# A nanobody against a mycobacterial STAS domain

A lysine, with its long aliphatic stem and charged tip, marked the end of a leucine-rich loop on the target, a STAS domain-containing protein from Mycobacteriaceae. That loop and nearby helical residues formed the site for a nanobody.

Target sequence: MPAEVRACSRHLATVVSVRGEVTAADVDAVVEQVRRFVLPDTAFVLDLSRLTDVAPEGAALLTVIDDDCAAAGVEWALVSGPAAEALLDEPIRDRLLPLVKSVADALHDFADAMTTRRSLLLPMLKRSA

Starting nanobody: QVQLQESGGGLVQAGGSLRLSCAASERTSSINVVGWFRQAPGREREFLAQIKLKNGGTYYAESVKDRTTISRDNAKNTVYLEMNNLNADDTGIYFCAASRYVNPSSESDFDYWGQGTQVTVSS

Co-folded model of the target and the binder:
């Protein structure tokens, strides 16, 4: 089954899911479809749990997204799956990818970070005595 | 596969300090957090502290936070636990563990475990 990219805008994040099979021949096209959804001021979730197969060249998806998110100052999370595990087992020694258990956990973590930030800012803005 | 090795255990006098090391055989893109746990004889294993490898963020169990420091040296793939003012209740086997996830919330979220190092506090 050819790779399919789906994107869904959520309140705090864009969730991009890649399904099916990513081959060496289509990895560049998949990367370009996914990276377009790395947007400023919005967290990003890459969901690979629905992949059925991925060529080793699919590691470019992880490295390009990590680089783009870092350059744009975008927080991101990665949901793995059985096929994507092989990409994570390779030693990408100069990178720590932000793995989470599920899309729901990623969204919960982003929501918690926003709530904590607001709690810290409100007392400072009021200049409490 | 990732293998974790604790060192620095042994006999310590009450009121003293321990400094444990946890060395990882390799660093992968999927090891995000290292934590320390301990198990006293006859008790359940308890969480002590954890550190995020990317940014150094730390989290401590309330019961030990005033006397415990977790730190990292990413160049050496090593995490350290320092605990001061030891007493007999600190006797037990100390484990380092690693999580693939950036925000582990339970012991079951830790995927890799060391074999443990014994710490014995004498009076």
């Amino acid at each position: 089954m050819p790779a399919e990219v789906r994107a869904c805008s959520r309140h705090l994040a864009t969730v991009v899911s890649v399904r099916g099979e990513v081959t060496a021949a289509d990895v560049d096209a998949v990367v370009e479809q996914v990276r377009r959804f790395v947007l400023p001021d919005t967290a990003f979730v890459l969901d690979l749990s629905r992949l059925t197969d991925v060529a080793p060249e699919g590691a470019a998806l992880l490295t390009v997204i990590d680089d783009d998110c870092a350059a744009a100052g975008v927080e991101w999370a990665l949901v793995s799956g059985p096929a994507a595990e092989a990409l994570l087992d390779e030693p990408i020694r100069d990178r720590l990818l932000p793995l989470v258990k599920s899309v729901a956990d990623a969204l919960h973590d982003f929501a918690d970070a926003m709530t904590t930030r607001r709690s810290l800012l409100l007392p400072m803005l009021k200049r409490s005595a | 596969q990732v293998q974790l090795q604790e060192s620095g255990g042994g006999l310590v006098q009450a009121g003293g300090s321990l400094r444990l090391s946890c060395a990882a055989s390799e660093r992968t893109s999927s090891i995000n957090v290292v934590g320390w746990f301990r198990q006293a004889p006859g008790r359940e294993r308890e969480f002590l502290a954890q550190i995020k490898l990317k940014n150094g963020g730390t989290y401590y169990a309330e019961s030990v936070k005033d006397r415990t420091t977790i730190s990292r040296d990413n160049a050496k793939n090593t995490v350290y636990l320092e605990m001061n003012n030891l007493n007999a209740d600190d006797t037990g086997i100390y484990f380092c563990a690693a999580s693939r996830y950036v925000n582990p919330s339970s012991e079951s979220d830790f995927d890799y475990w060391g074999q443990g190092t014994q710490v014995t506090v004498s009076s």

All structures and changes in binding were computed, and none was checked by experiment. Residues are numbered sequentially along each chain, without an antibody numbering scheme.

At the start, the binder's CDR1 loop lay against target I92, L96 and L97. In CDR3, R100 formed a salt bridge with target E85, Y101 rested on target L99, V100 and K101, and V102 paired its backbone with that of target L99. Each chain had a D109: the binder's bridged to the lysine, target K101, while the target's hydrogen-bonded to binder N103.

## CDR1 and CDR3 along the target loop

In trial 1, the prediction was that, should the binder carry N32S, its affinity would fall sharply. Serine kept asparagine's hydrogen bond to the backbone of target L97, but binder S29 lost its own backbone bond to that residue. Binder K54 gained contacts with target D66 and L96, evidently without compensating. The shorter side chain may have supported CDR1 less well.

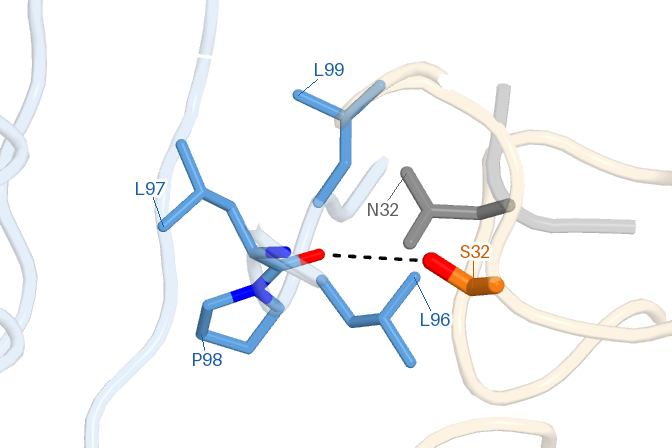
N32S is shown with the old side chain in gray, the new one in orange, and target L96, L97, P98 and L99 in blue. Each close-up shows one of several predicted models, with close polar atoms joined by dashes; the description keeps to bonds found in a majority of the models.

As a result of S105D in trial 2, predicted affinity held about steady, and the mutation was not kept. Serine had only grazed target K101, whereas aspartate formed a salt bridge with it. That lysine already paired with binder D109, so a second acid may have gained little beyond the cost of shedding its water.

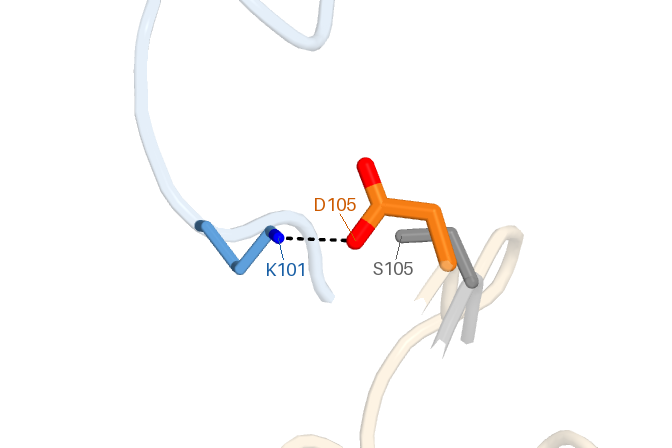
S105D is shown beside target K101.

Modelled affinity after R27W+K54E+Y101H+N103K, in trial 3, stood far below that of the running best, still the starting design. Previously, R27 had leaned on target L96, K54 had brushed D66 and L96, Y101 had covered L99 through K101, and N103 had bonded to target D109. The variant could not be placed reliably, so its contacts offered no explanation.

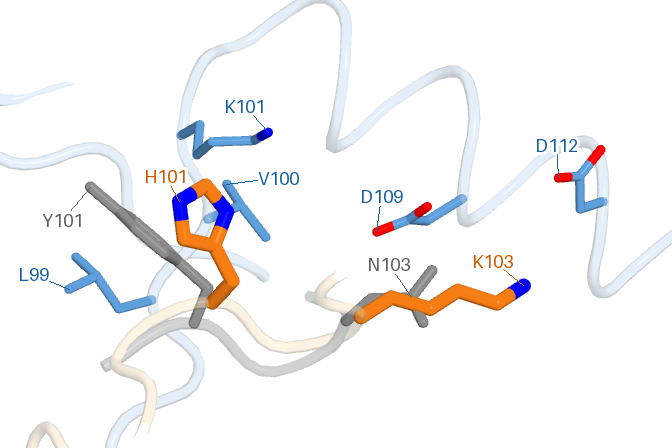
Y101H+N103K is shown near target L99, V100, K101, D109 and D112, with the variant laid onto the earlier pose.

## CDR1 and the leucine patch

Trial 4 predicted that, should the binder carry S30Y, its affinity would rise, and this variant became the running best. Serine had skimmed target L88, and tyrosine also reached L96 and L99, though only lightly. Binder N32 gained packing against target L96, while S29 lost its packing on L97. A broad ring plausibly suited this nonpolar patch better than a small polar side chain.

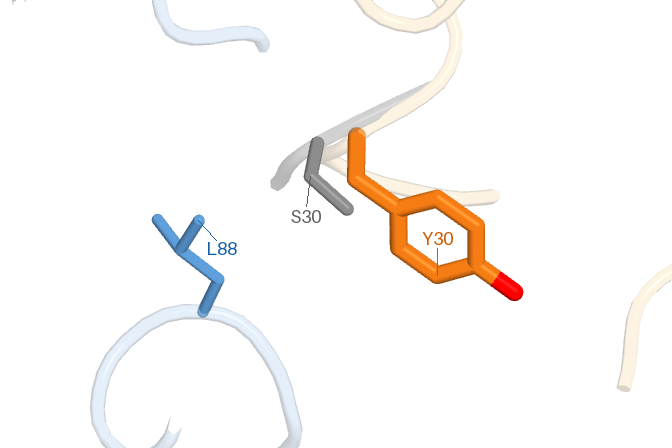
S30Y is shown beside target L88.

As a result of S29V+L53F+N103S in trial 5, computed affinity increased, and all three mutations were carried forward. The binder shifted, and position 29 exchanged its contacts with target L88, I92, R93 and L97 for packing against D94 and R95. F53 made no lasting contact where leucine had brushed target L96, and S103 preserved the hydrogen bond to target D109. In this pose, binder Y30 lay against target R93 and hydrogen-bonded to it. No single mutation could be credited.

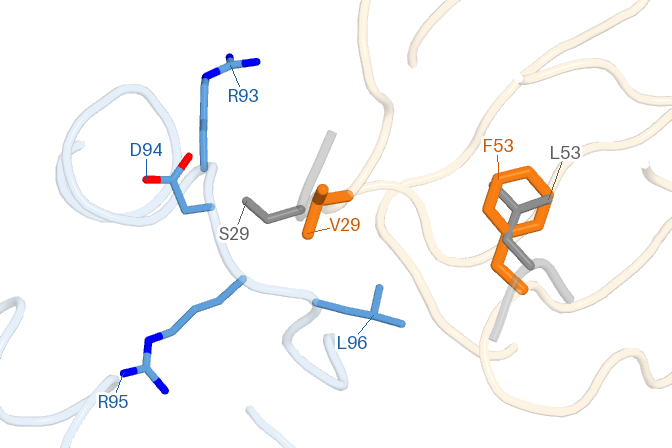
S29V+L53F is shown near target R93, D94, R95 and L96, with the old binder laid onto the new pose.

Predicted affinity after N32Y, in trial 6, stood far below that of the running best. Tyrosine still pressed against target L96 but lost the hydrogen bond to the L97 backbone. Binder V29 also left target R95, while K54 gained packing on L96. The bulky ring probably could not put a polar group where the compact amide had held one.

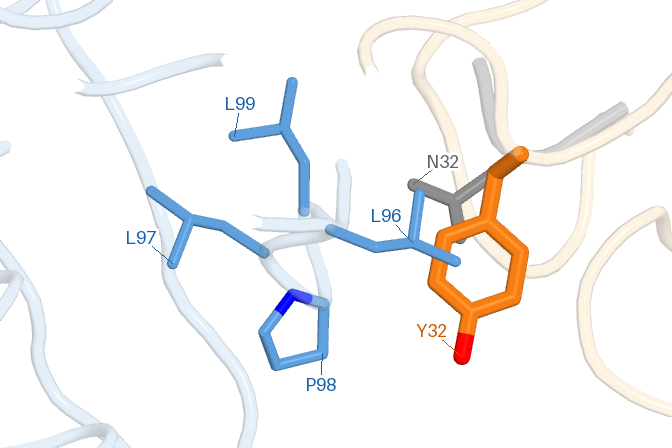
N32Y is shown with target L96, L97, P98 and L99.

Should the binder carry Y30A+I31V+D109E, trial 7 predicted, its affinity would fall. A30 touched target L96 but gave up tyrosine's bond and packing with R93. The other mutations preserved their contacts, V31 faintly with target L96 and E109 through the salt bridge to K101. Binder V29 and R100 lost packing, although V102 gained some. Removal of the ring was a plausible cause, but it was not isolated.

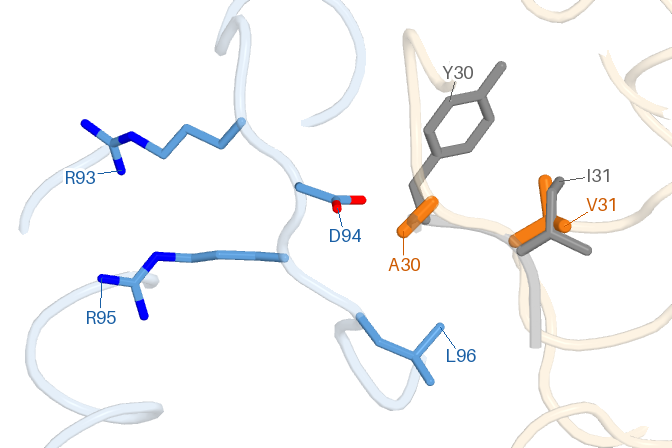
Y30A+I31V is shown with target R93, D94, R95 and L96.

As a result of V29I+N32A+S105G in trial 8, expected affinity decreased steeply. The pose moved, and I29 merely grazed target R93 where valine had rested on D94 and R95. A32 lost its hold on target L96 and L97, and G105 lost the hydrogen bond that serine by then made to target K101. Neither alanine nor glycine offered a polar side chain to replace those bonds.

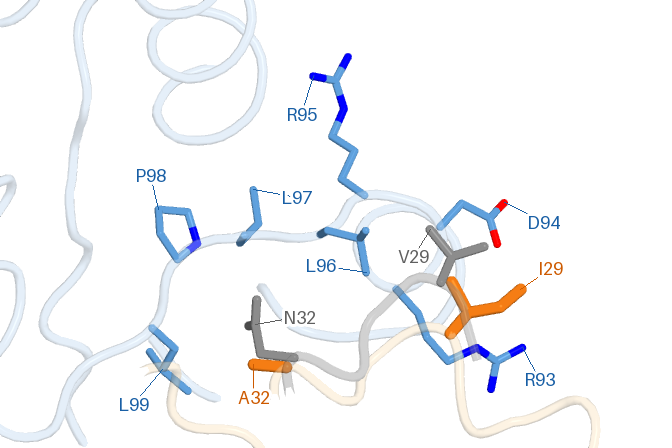
V29I+N32A is shown along the target loop from R93 to L99.

## CDR3, its CDR1 neighbours and the target lysine

Computed affinity after Y30F+S103A+S105R+D109F, in trial 9, stood below that of the running best. In a shifted pose, F30 nestled among target L88, R93, L96, L97 and L99 but lacked the hydroxyl for bonding to R93. A103 and F109 touched target D109 and K101, respectively, without the former hydrogen bond and salt bridge. R105 left target K101 for H108 and the D105 backbone. Wider packing, even with new contacts from binder T28 and K54, apparently did not repay the lost polar pairings.

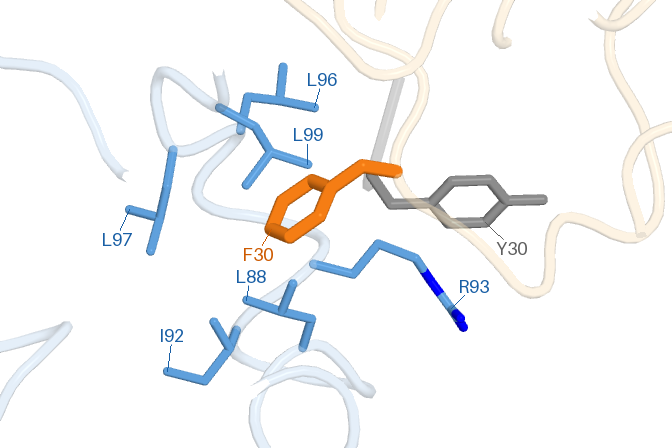
Y30F is shown among target L88, I92, R93, L96, L97 and L99, with the old binder laid onto the new pose.

In trial 10, affinity was expected to fall should the binder carry Y101R. Tyrosine had lain across target L99, V100 and K101. In a different pose, arginine instead met target D105, hydrogen-bonded to H108 and formed a salt bridge with target D109. A flat ring probably suited the nonpolar surface and lysine stem better than a positive side chain did.

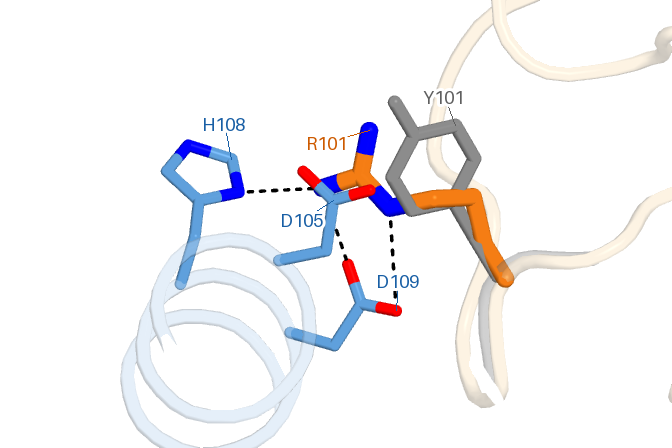
Y101R is shown near target D105, H108 and D109, with the old binder laid onto the new pose.

As a result of V29R+Y30S+R100V+Y101D in trial 11, modelled affinity decreased greatly. The replaced residues had gripped target R93 through R95 on one side, and E85 and L99 through K101 on the other. No dependable pose emerged. Losing two rings and the partner for target E85 may have weakened both sides at once.

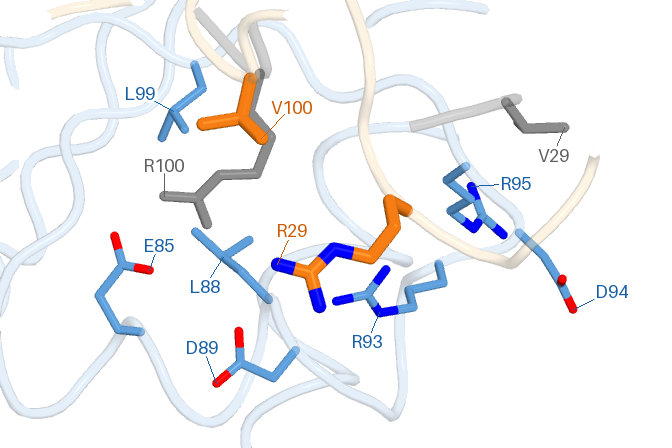
V29R+R100V is shown near target E85, L88, R93, D94, R95 and L99, with the variant laid onto the earlier pose.

Predicted affinity after I31Y+N32H+N55D, in trial 12, stood below that of the running best. Position 31 still only brushed target L96, position 55 still had no stable partner, and histidine reproduced asparagine's contacts with target L96 and L97. Elsewhere, binder V29 lost target R95, and S103 lost its bond to target D109. Contacts at the mutated positions did not explain the decline.

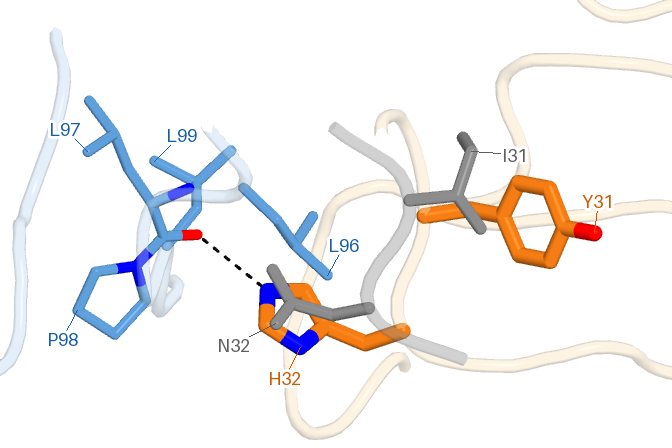
I31Y+N32H is shown with target L96, L97, P98 and L99.

Trial 13 predicted that, should the binder carry Y101Q, its affinity would drop sharply. No trustworthy pose showed what became of the packing on target L99, V100 and K101. Because glutamine is neutral, this single mutation suggested that losing the ring was costly even without introducing a charge.

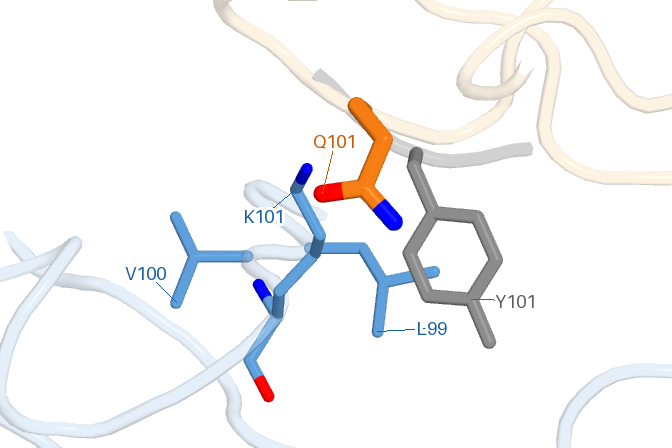
Y101Q is shown with target L99, V100 and K101.

As a result of Y30F+Y101D+V102L in trial 14, computed affinity decreased by a wide margin. Y30 had bonded to target R93, Y101 had covered L99 through K101, and V102 had sat against P98 while pairing with the L99 backbone. The new arrangement was too uncertain to read. The outcome agreed with other replacements of binder Y101, although the accompanying mutations may have contributed.

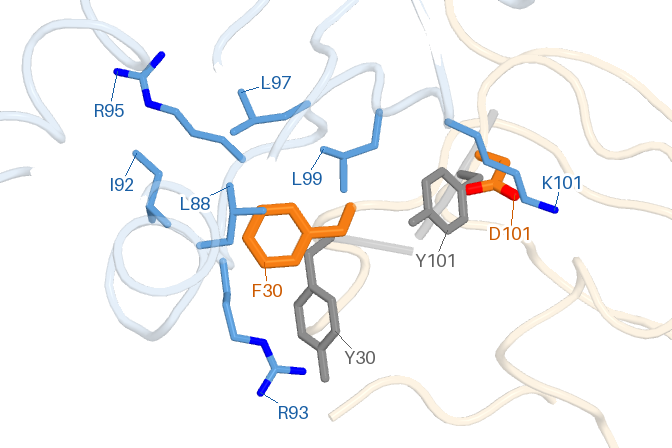
Y30F+Y101D is shown with target L88, I92, R93, R95, L97, L99 and K101.

## The three CDRs around the target loop

Predicted affinity after V29S+K54R+S103D+D111Q, in trial 15, stood above that of the running best, and the mutations were kept. The pose shifted, and the restored S29 left target D94 and R95 to regain I92 and the backbone bond with L97. Where K54 had bridged to target E75, R54 bonded to the L96 backbone and lay against L96 and P98, a setting that plausibly suited arginine's long stem and hydrogen-bonding tip.

Binder D103 replaced a hydrogen bond to target D109 with a close approach of like charges, normally unfavorable. Binder S105 lost its bond to target K101, and position 111 remained without a stable contact. The gain belonged to the combination and may have concealed individual costs.

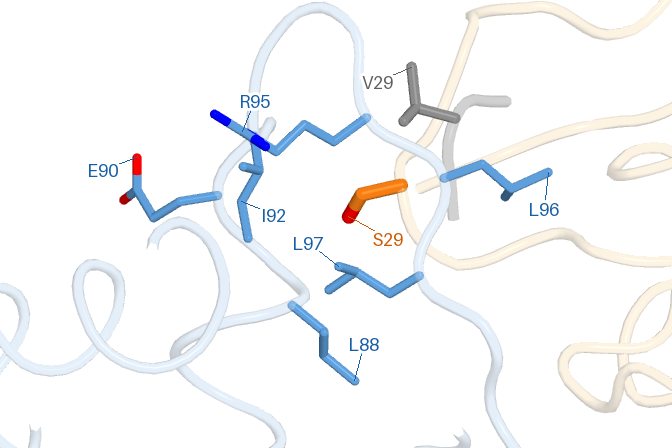
V29S is shown near target L88, E90, I92, R95, L96 and L97, with the old binder laid onto the new pose.

## The whole interface

The trial 15 design was the best overall, differing from the start by S30Y+L53F+K54R+N103D+D111Q. Its predicted affinity was far higher than the starting design's, and its interface was modelled with confidence.

Final nanobody: QVQLQESGGGLVQAGGSLRLSCAASERTSYINVVGWFRQAPGREREFLAQIKFRNGGTYYAESVKDRTTISRDNAKNTVYLEMNNLNADDTGIYFCAASRYVDPSSESDFQYWGQGTQVTVSS

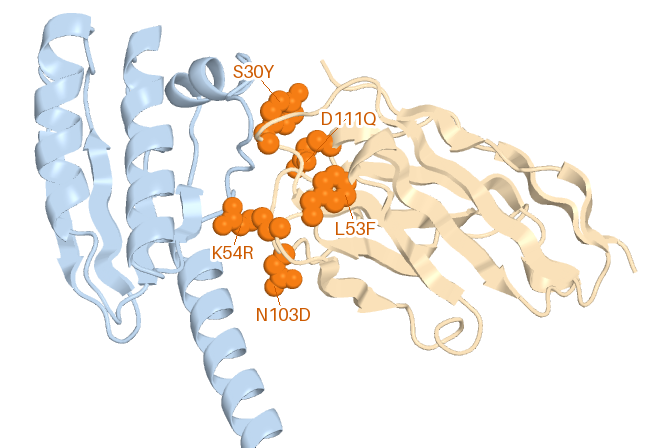
The final complex is shown with the target in pale blue, the binder in pale orange and the mutated side chains as orange spheres.

The predictions favored a binder that followed the target loop from L96 to K101, bonding to its backbone while covering its nonpolar side chains. The clearest preferences were for a compact amide at binder position 32, facing target L97, and tyrosine at 101, across L99 through K101. Tyrosine at binder position 30, beside target L88, gave the only gain traced to one mutation.

The favored design also used backbone bonds from S29 and V102, a basic R100 opposite target E85, and an acidic binder D109 opposite target K101. Binder R54 fitted against target L96 and P98, though it was tested only in combination. The predictions argued against replacing binder N32 or Y101 and against trading several polar pairings for nonpolar packing, and they gave no reward for a second acid beside the target lysine.